# Reading a Nanobody Interface, Substitution by Substitution

Target, a MIP18 family-like domain-containing protein from the Patescibacteria group: MAKINIKQIKEKLTEVLDPELNISIVDLGLIYETKQLKNYKISILMTLTSMGCPLISTIEQEIKNKLGELGIPENKIEVKLTFDPPWTMDMMSKRAKAMLGI

Starting binder, a nanobody (VHH): EVQLQASGGGLVQAGGSLRLSCAASGSNFKINIMAWYRQSPGKERELVAKSIGRWTVYADSVKGRFTISNDAAKNTVDLQMNSLKPEDTAVYYCNARVGGPGTPFEYSRNVWGQGTQVTVSS

Predicted structure:
Amino acid sequence: MAKINIKQIKEKLTEVLDPELNISIVDLGLIYETKQLKNYKISILMTLTSMGCPLISTIEQEIKNKLGELGIPENKIEVKLTFDPPWTMDMMSKRAKAMLGI
Amino acid sequence: EVQLQASGGGLVQAGGSLRLSCAASGSNFKINIMAWYRQSPGKERELVAKSIGRWTVYADSVKGRFTISNDAAKNTVDLQMNSLKPEDTAVYYCNARVGGPGTPFEYSRNVWGQGTQVTVSS
């Protein structure tokens, strides 16, 4: 098992793009929590900009691909979806807001 | 190369309505954002309405009166302008942020249409 550095995981997540906007899911404010659990498992709690988004499986697979570059096996990565709290535009980073002109 | 074509401007009396339309044409492009801006003489160009995927953003001065809508199949964006006021008099410009399909947003570029005059008389 690769040693898990939560800081490296969070940095790698910045490379995961929302497939609709092609903006980092971190910049969009979609990541609520990143935790290391027992047995070197990584738990990622995230949201979407709307409840009906069909792209969650695409985003989940890209998360697993990017963390795989750190040597983390897919079976050690758990991605959970929540809408509590609901996402709002204020959760976006200043960088993402500037990109979108809002 | 992507080109934007705006239409629908004109002269109306205060309280009236106009519908502006903007069509994007070209090959091998993805529209990330479509927007309407306006510019009055002696003033800077200002955002009127922006459509970002499923989201819409409006200038405070037009909220409740203007509605932006898009048709992704036709690559068009319309601006329905109701309850028009003389201060809405301006040249209206459509704008699109365009990129290649699947490319990161930061590589997208702005494309501007020709302006269309909207004049609202008292």

## The site

Residues are numbered sequentially along each chain as shown, not by an antibody scheme. Structures and outcomes alike were computed, not measured, so real binding effects could differ from those described here.

The nanobody's three binding loops (CDR1, CDR2 and CDR3) met a surface on the target built from loops and helices. One target loop supplied Glu20, Leu21, Asn22 and Ile23. Thr49 and Trp87 lay in other loops, while Met89, Arg95, Met99 and Leu100 belonged to helices. The site was therefore mixed: greasy patches, exposed backbone, one acidic residue and one basic residue.

In the starting model, the binder's CDR1 placed Lys30 against the backbone of Glu20 and Ile33 against Leu100. In CDR2, Lys50 hydrogen-bonded to the backbone of Leu100 and Gly101, Arg54 formed a salt bridge with Glu20, and Trp55 covered Leu21, Thr49, Trp87 and Met89. In CDR3, Phe105 sat against Ile23, Met99 and Leu100, and Glu106 paired with Arg95.

Each mutant below was compared with the best design so far, called the template.

## K30R and I33V

Two CDR1 substitutions came together, K30R and I33V, and their predicted effect was neutral. The template stayed as it was. Lys30 had hydrogen-bonded through its side chain to the backbone of target Glu20; Arg30 only grazed Pro19 and Asn22. Val33 touched Leu100 more lightly than Ile33 had. Both substitutions were conservative, one keeping the positive charge and the other the greasy character, which may be why so little changed.

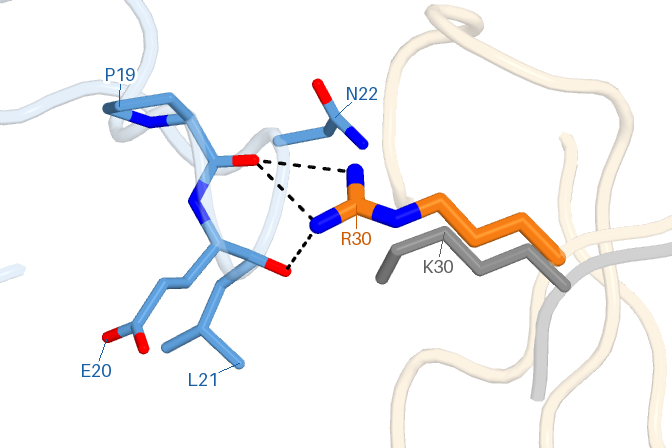
Close-up of K30R, with the old side chain in gray, the new one in orange and target residues Pro19, Glu20, Leu21 and Asn22 in blue. The close-ups each come from a single predicted structure, whose polar contacts are dashed; a bond that most other predictions lack is treated as absent in the text.

## G53L

This mutant carried a single CDR2 substitution, G53L, and was predicted to stabilize the complex by a large margin. It became the new template. Gly53 had scarcely met target Glu20, whereas Leu53 lay against both Glu20 and Leu21. Nearby, Asn32 gained a hydrogen bond to the backbone of Glu20 while Lys30 lost its own, and Ile33 shifted from Leu100 to Leu21. A likely reason for the gain is that leucine supplied a greasy side chain where glycine had none.

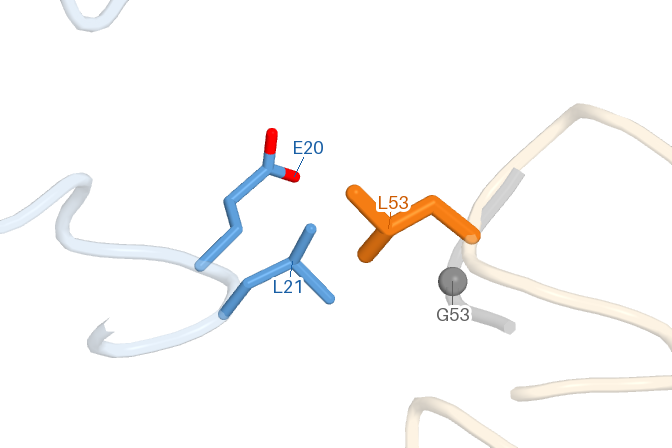
Close-up of G53L beside target residues Glu20 and Leu21.

## N32K and P104H

N32K in CDR1 was paired with P104H in CDR3, and the mutant was predicted to destabilize the complex severely. It was not carried forward. Asn32 had hydrogen-bonded to the backbone of target Glu20; Lys32 instead bonded to the backbone of Leu21 and to Asn22. His104 rested on Leu17, just as Pro104 had. Elsewhere, Thr103 lost its backbone hydrogen bond to Asn22, which may have contributed, but the contacts don't account for so large a drop. Nor can the blame be divided between the two substitutions.

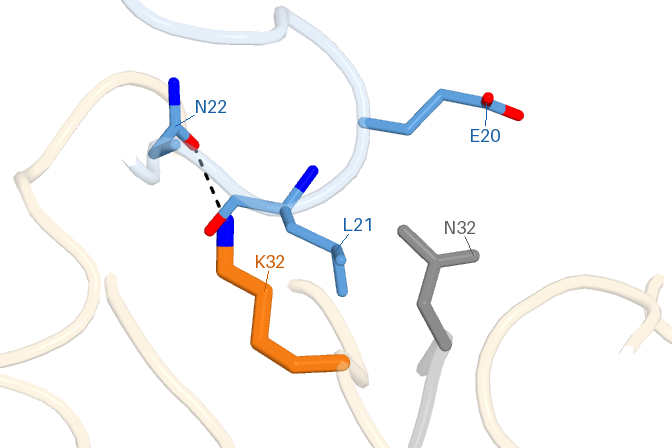
Close-up of N32K beside target residues Glu20, Leu21 and Asn22.

## N32F

With N32F alone, the predicted effect was close to nil, and the template was kept. Asn32's hydrogen bond to the backbone of target Glu20 gave way to a phenylalanine ring resting on Leu21 and Asn22. Lys30 now hydrogen-bonded to the backbone of Pro19 and Glu20, and Ile33 returned to Leu100. Against that, Ile52 lost its contact with Ile102, and Val57 lost Met89. Gains and losses of this kind plausibly cancelled.

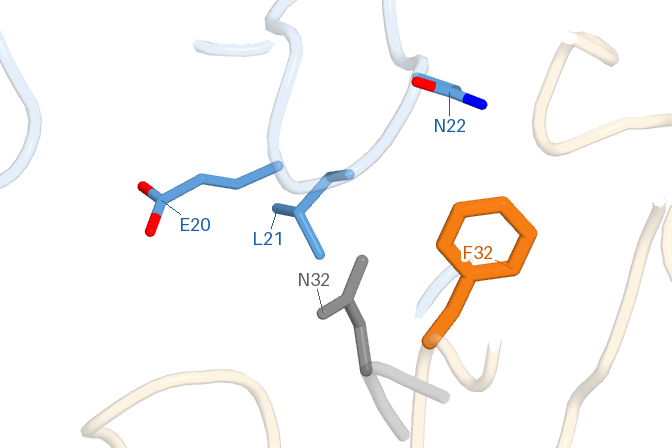
Close-up of N32F, with the old binder laid onto the new pose, beside target residues Glu20, Leu21 and Asn22.

## N32F, G102N and P104R

Here N32F was combined with two CDR3 substitutions, G102N and P104R. The predicted effect was positive, and this mutant became the template. Phe32 sat on target Leu21 and Asn22 as before, and Lys30 added a hydrogen bond to Asn22. Asn102 made only slight contact with Asn22, as Gly102 had. Arg104 kept the contact with Leu17 but lay near Arg95, a like charge that would not be expected to help.

Since N32F alone had been neutral, the improvement depended on adding the CDR3 pair. Which of the two mattered is unresolved, and their direct contacts don't explain it.

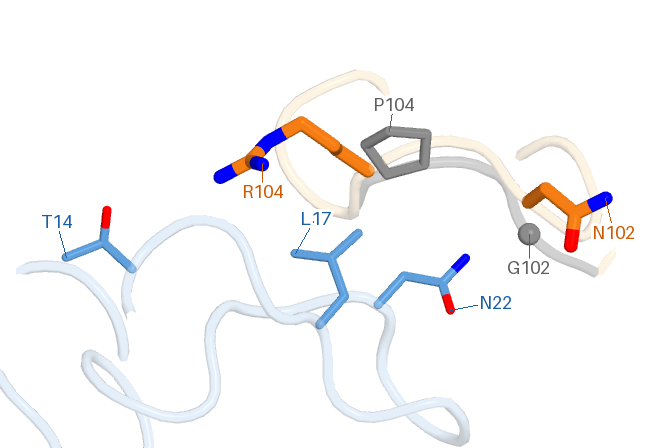
Close-up of P104R and G102N beside target residues Thr14, Leu17 and Asn22.

## W55F and R104P

W55F in CDR2 came with R104P, which restored the original proline in CDR3. Together they were predicted to destabilize the complex strongly, so the template stood. Trp55 had covered target Leu21, Thr49, Trp87 and Met89; Phe55 kept only Trp87 and Met89. Pro104 lost Leu17 and barely met Asn22, though it also removed the like charge near Arg95. Phenylalanine's smaller ring system probably covered less of the surface, but the two substitutions were not tested apart.

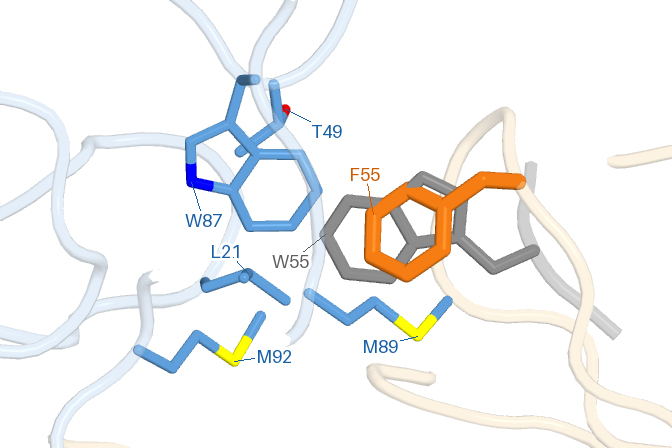
Close-up of W55F beside target residues Leu21, Thr49, Trp87, Met89 and Met92.

## I33F

I33F, a lone CDR1 substitution, left predicted binding essentially level, and the template did not change. Ile33 had rested on target Leu100, and Phe33 did the same. Both side chains are hydrophobic, which probably explains why one could stand in for the other against a leucine.

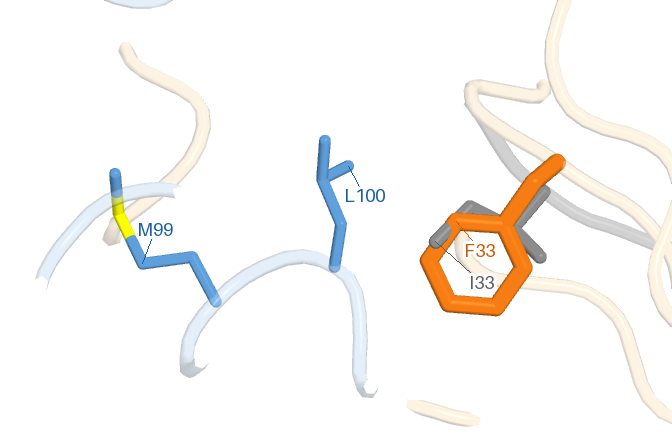
Close-up of I33F beside target residues Met99 and Leu100.

## F105I and E106P

Two neighbors in CDR3 changed at once, F105I and E106P, with a strongly negative predicted effect. The template was retained. Phe105 had touched target Ile23, Met99 and Leu100 and shared a backbone-to-backbone hydrogen bond with Asn22, while Glu106 had formed a salt bridge with Arg95. The model did not settle on a reliable arrangement for the mutant, so its new contacts cannot be described. Proline has no charge to offer Arg95, a probable part of the loss, though Ile105 may have contributed as well.

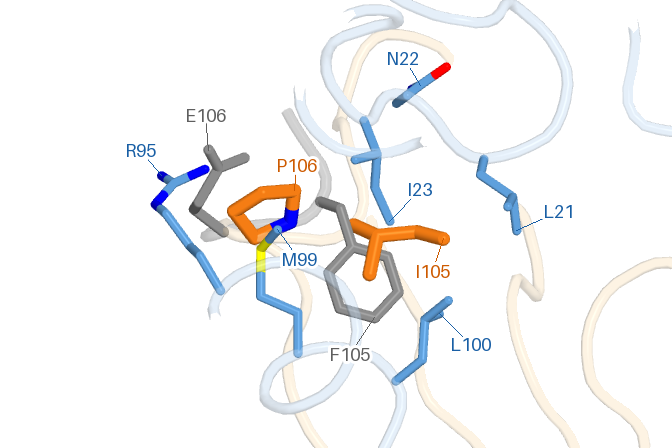
Close-up of F105I and E106P, laid onto the earlier design's pose, beside target residues Leu21, Asn22, Ile23, Arg95, Met99 and Leu100.

## F32V and I33K

F32V and I33K altered adjacent CDR1 positions, and the pair was predicted to be heavily destabilizing. The template was unchanged. Phe32 had lain on target Leu21 and Asn22, and Ile33 on Leu100. No dependable pose emerged for the mutant. Placing a charged lysine where a greasy side chain had faced Leu100 was probably unfavorable, but the share owed to Val32 is unknown.

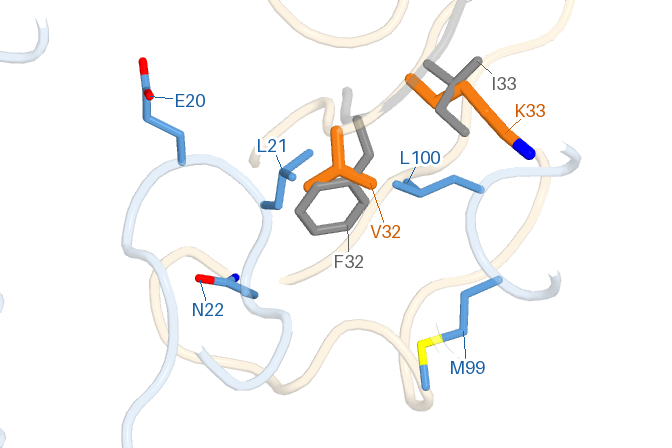
Close-up of F32V and I33K beside target residues Glu20, Leu21, Asn22, Met99 and Leu100.

## K30L, F32L and R104G

This mutant joined K30L and F32L in CDR1 to R104G in CDR3. It was predicted to destabilize the complex by a wide margin and was set aside. In the template, Lys30 hydrogen-bonded to the backbone of target Pro19 and Glu20 and to Asn22, Phe32 covered Leu21 and Asn22, and Arg104 lay on Leu17. The mutant's pose was too uncertain to read. A leucine side chain cannot hydrogen-bond as lysine's can, which may be one cause among three possible ones.

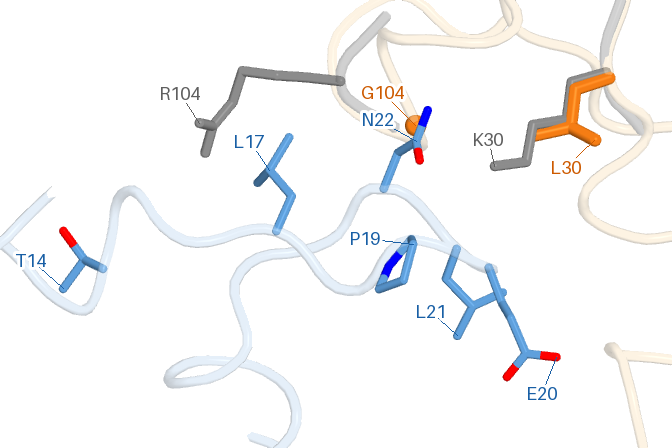
Close-up of R104G and K30L, laid onto the earlier design's pose, beside target residues Thr14, Leu17, Pro19, Glu20, Leu21 and Asn22.

## I33W, P101I and N102I

I33W in CDR1 was combined with P101I and N102I in CDR3, and the predicted effect was sharply negative. The template carried on. Ile33 had faced target Leu100, the backbone of Pro101 had hydrogen-bonded to Asn22, and Asn102 had lightly touched Asn22. Again the model gave no trustworthy interface. Tryptophan is larger than the phenylalanine tolerated at position 33 and may have been too bulky, but the CDR3 changes could equally be responsible.

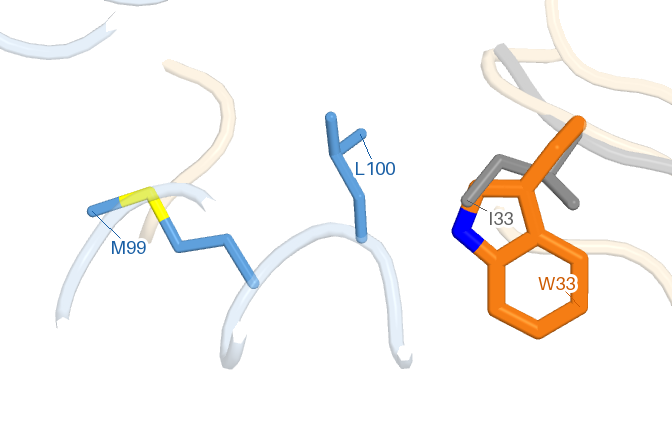
Close-up of I33W beside target residues Met99 and Leu100.

## R54H and E106R

R54H in CDR2 and E106R in CDR3 were introduced together, and the complex was predicted to be much less stable. The template remained in place. Arg54 had paired with target Glu20, hydrogen-bonded to Thr49 and touched Ser50; Glu106 had paired with Arg95. The mutant's contacts could not be assigned with confidence. Arg106 would set like charge against Arg95, a plausible source of trouble, while the effect of His54 remains unseparated.

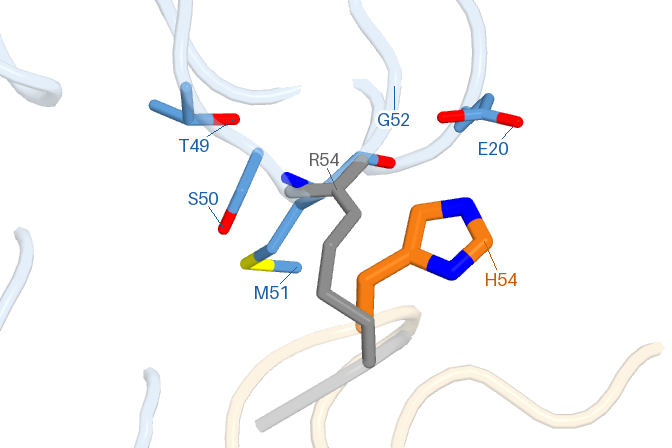
Close-up of R54H beside target residues Glu20, Thr49, Ser50, Met51 and Gly52.

## V57M and T103I

V57M in CDR2 and T103I in CDR3 formed the next mutant, which was predicted to stabilize the complex and became the template. Val57 had barely reached target Ile102, and Met57 made similarly faint contact with Gly101 and Ile102. Ile103 kept the hydrogen bond to Asn22, as might be expected of a bond made by the binder's backbone, not its side chain. Meanwhile, Arg54 lost its salt bridge with Glu20 and Trp55 its contact with Leu21. The listed contacts do not explain the improvement, and neither substitution can claim it alone.

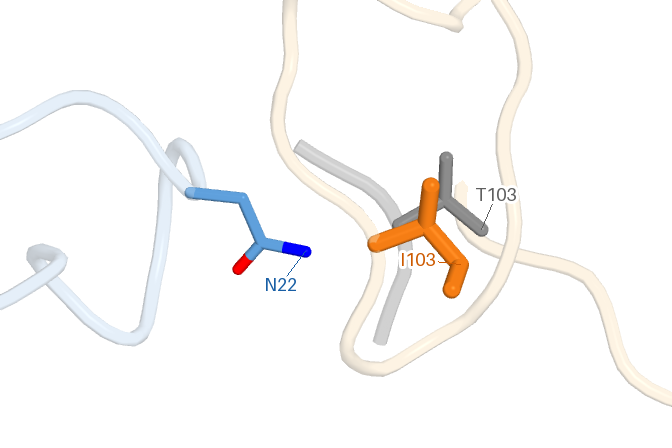
Close-up of T103I beside target residue Asn22.

## F32W and K50F

F32W in CDR1 accompanied K50F in CDR2, and the predicted effect was severely negative. The template was not replaced. Phe32 had rested on target Leu21 and Asn22, while the side chain of Lys50 had hydrogen-bonded to the backbone of Leu100 and Gly101. No reliable pose was obtained. Phenylalanine cannot replace lysine's side-chain hydrogen bonds, a likely cost, but Trp32 may also have done harm.

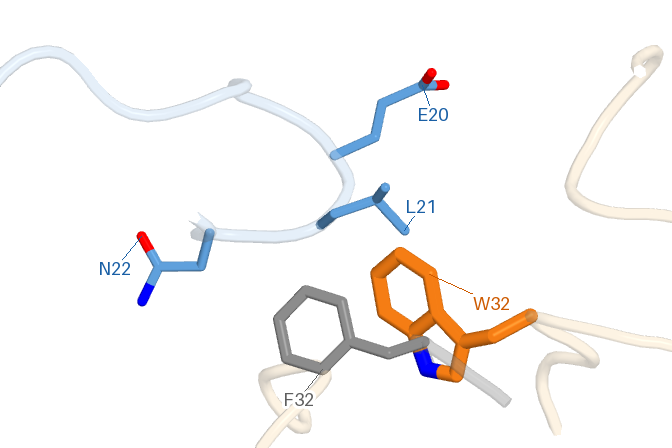
Close-up of F32W beside target residues Glu20, Leu21 and Asn22.

## F105T

F105T, tested by itself in CDR3, was predicted to destabilize the complex greatly, and the template was kept. Thr105 retained the backbone-to-backbone hydrogen bond with target Asn22 and the contact with Ile23. Its side chain even gained hydrogen bonds to the backbone of Leu21 and Asn22. What disappeared was the contact with Met99 and Leu100. The smaller, more polar threonine probably could not replace phenylalanine's greasy coverage there.

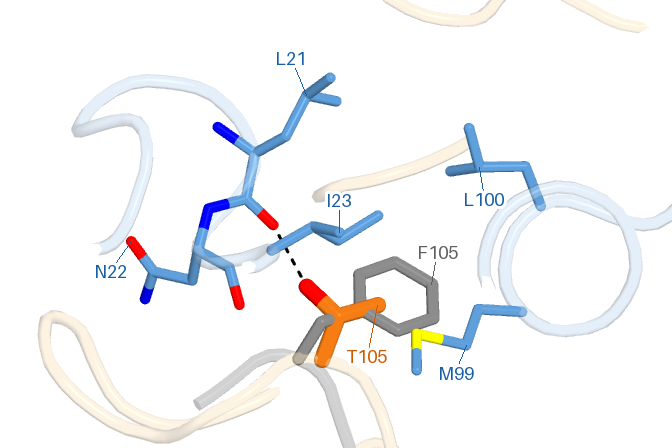
Close-up of F105T beside target residues Leu21, Asn22, Ile23, Met99 and Leu100.

## F32L

F32L, also a single substitution, was predicted to weaken the complex markedly, and the template held. Leu32 still touched target Leu21 but no longer Asn22. Pro101 lost its backbone hydrogen bond to Asn22, and Glu106 lost its packing against Arg95. Leucine offers neither phenylalanine's aromatic ring nor the hydrogen bond asparagine once made here, which may be why it fared poorly.

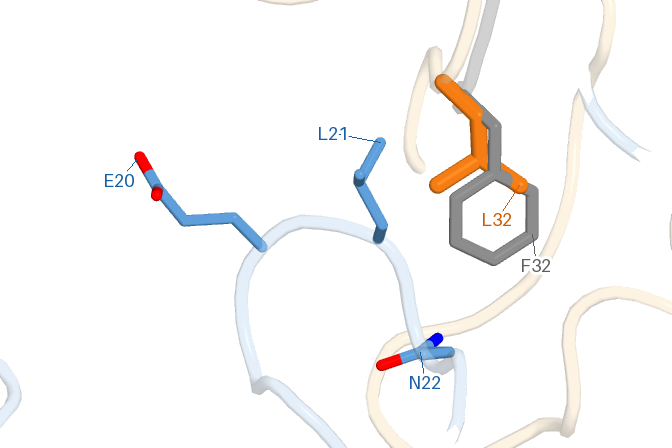
Close-up of F32L beside target residues Glu20, Leu21 and Asn22.

## The final design

The best design was the V57M and T103I mutant, which also carried G53L, N32F, G102N and P104R. It was predicted to bind far better than the starting nanobody, with a confidently modelled interface.

Final binder: EVQLQASGGGLVQAGGSLRLSCAASGSNFKIFIMAWYRQSPGKERELVAKSILRWTMYADSVKGRFTISNDAAKNTVDLQMNSLKPEDTAVYYCNARVGGPNIRFEYSRNVWGQGTQVTVSS

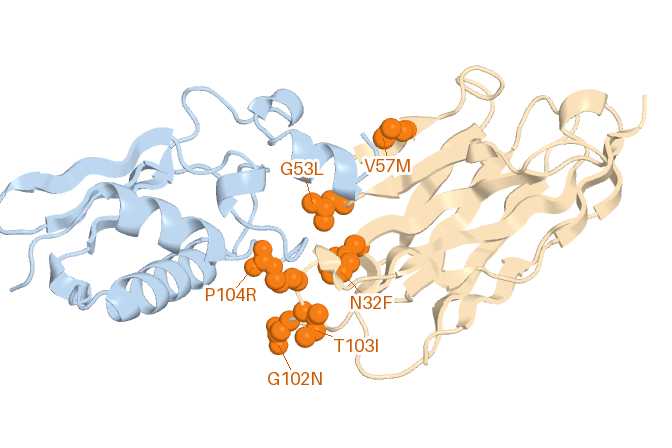
The whole final complex, with the target in pale blue, the binder in pale orange and the side chains that differ from the start as orange spheres.

## What this target wants from a binder

The clearest lessons come from substitutions tested alone. At binder position 53, the predictions favor leucine over glycine, set against target Glu20 and Leu21. At position 105 they favor phenylalanine, which covers Ile23, Met99 and Leu100; threonine's extra hydrogen bonds did not compensate. At position 32, phenylalanine suits Leu21 and Asn22, and leucine is best avoided. Asparagine was its equal in an earlier template, so the ring is not the only workable solution.

Position 33 favors a modest hydrophobic side chain facing Leu100. Phenylalanine matched isoleucine, and valine was tolerated alongside K30R. Lysine and tryptophan appeared only in failing combinations, so caution there is reasonable but unproven.

Other advice is more tentative. The predictions favor keeping Lys50 for the backbone of Leu100 and Gly101, Trp55 for Thr49, Trp87 and Met89, and an acidic Glu106 opposite Arg95. Each was changed only alongside something else. Position 30 seems to suit a basic residue, since arginine was tolerated together with I33V. Arg54 is less clear: its salt bridge with Glu20 vanished in a mutant that nevertheless improved.

Finally, Asn102 with Arg104, and Met57 with Ile103, are best treated as pairs whose benefit was predicted but not explained. The general pattern is greasy side chains over the hydrophobic patches, hydrogen bonds to exposed backbone, and negative charge facing Arg95.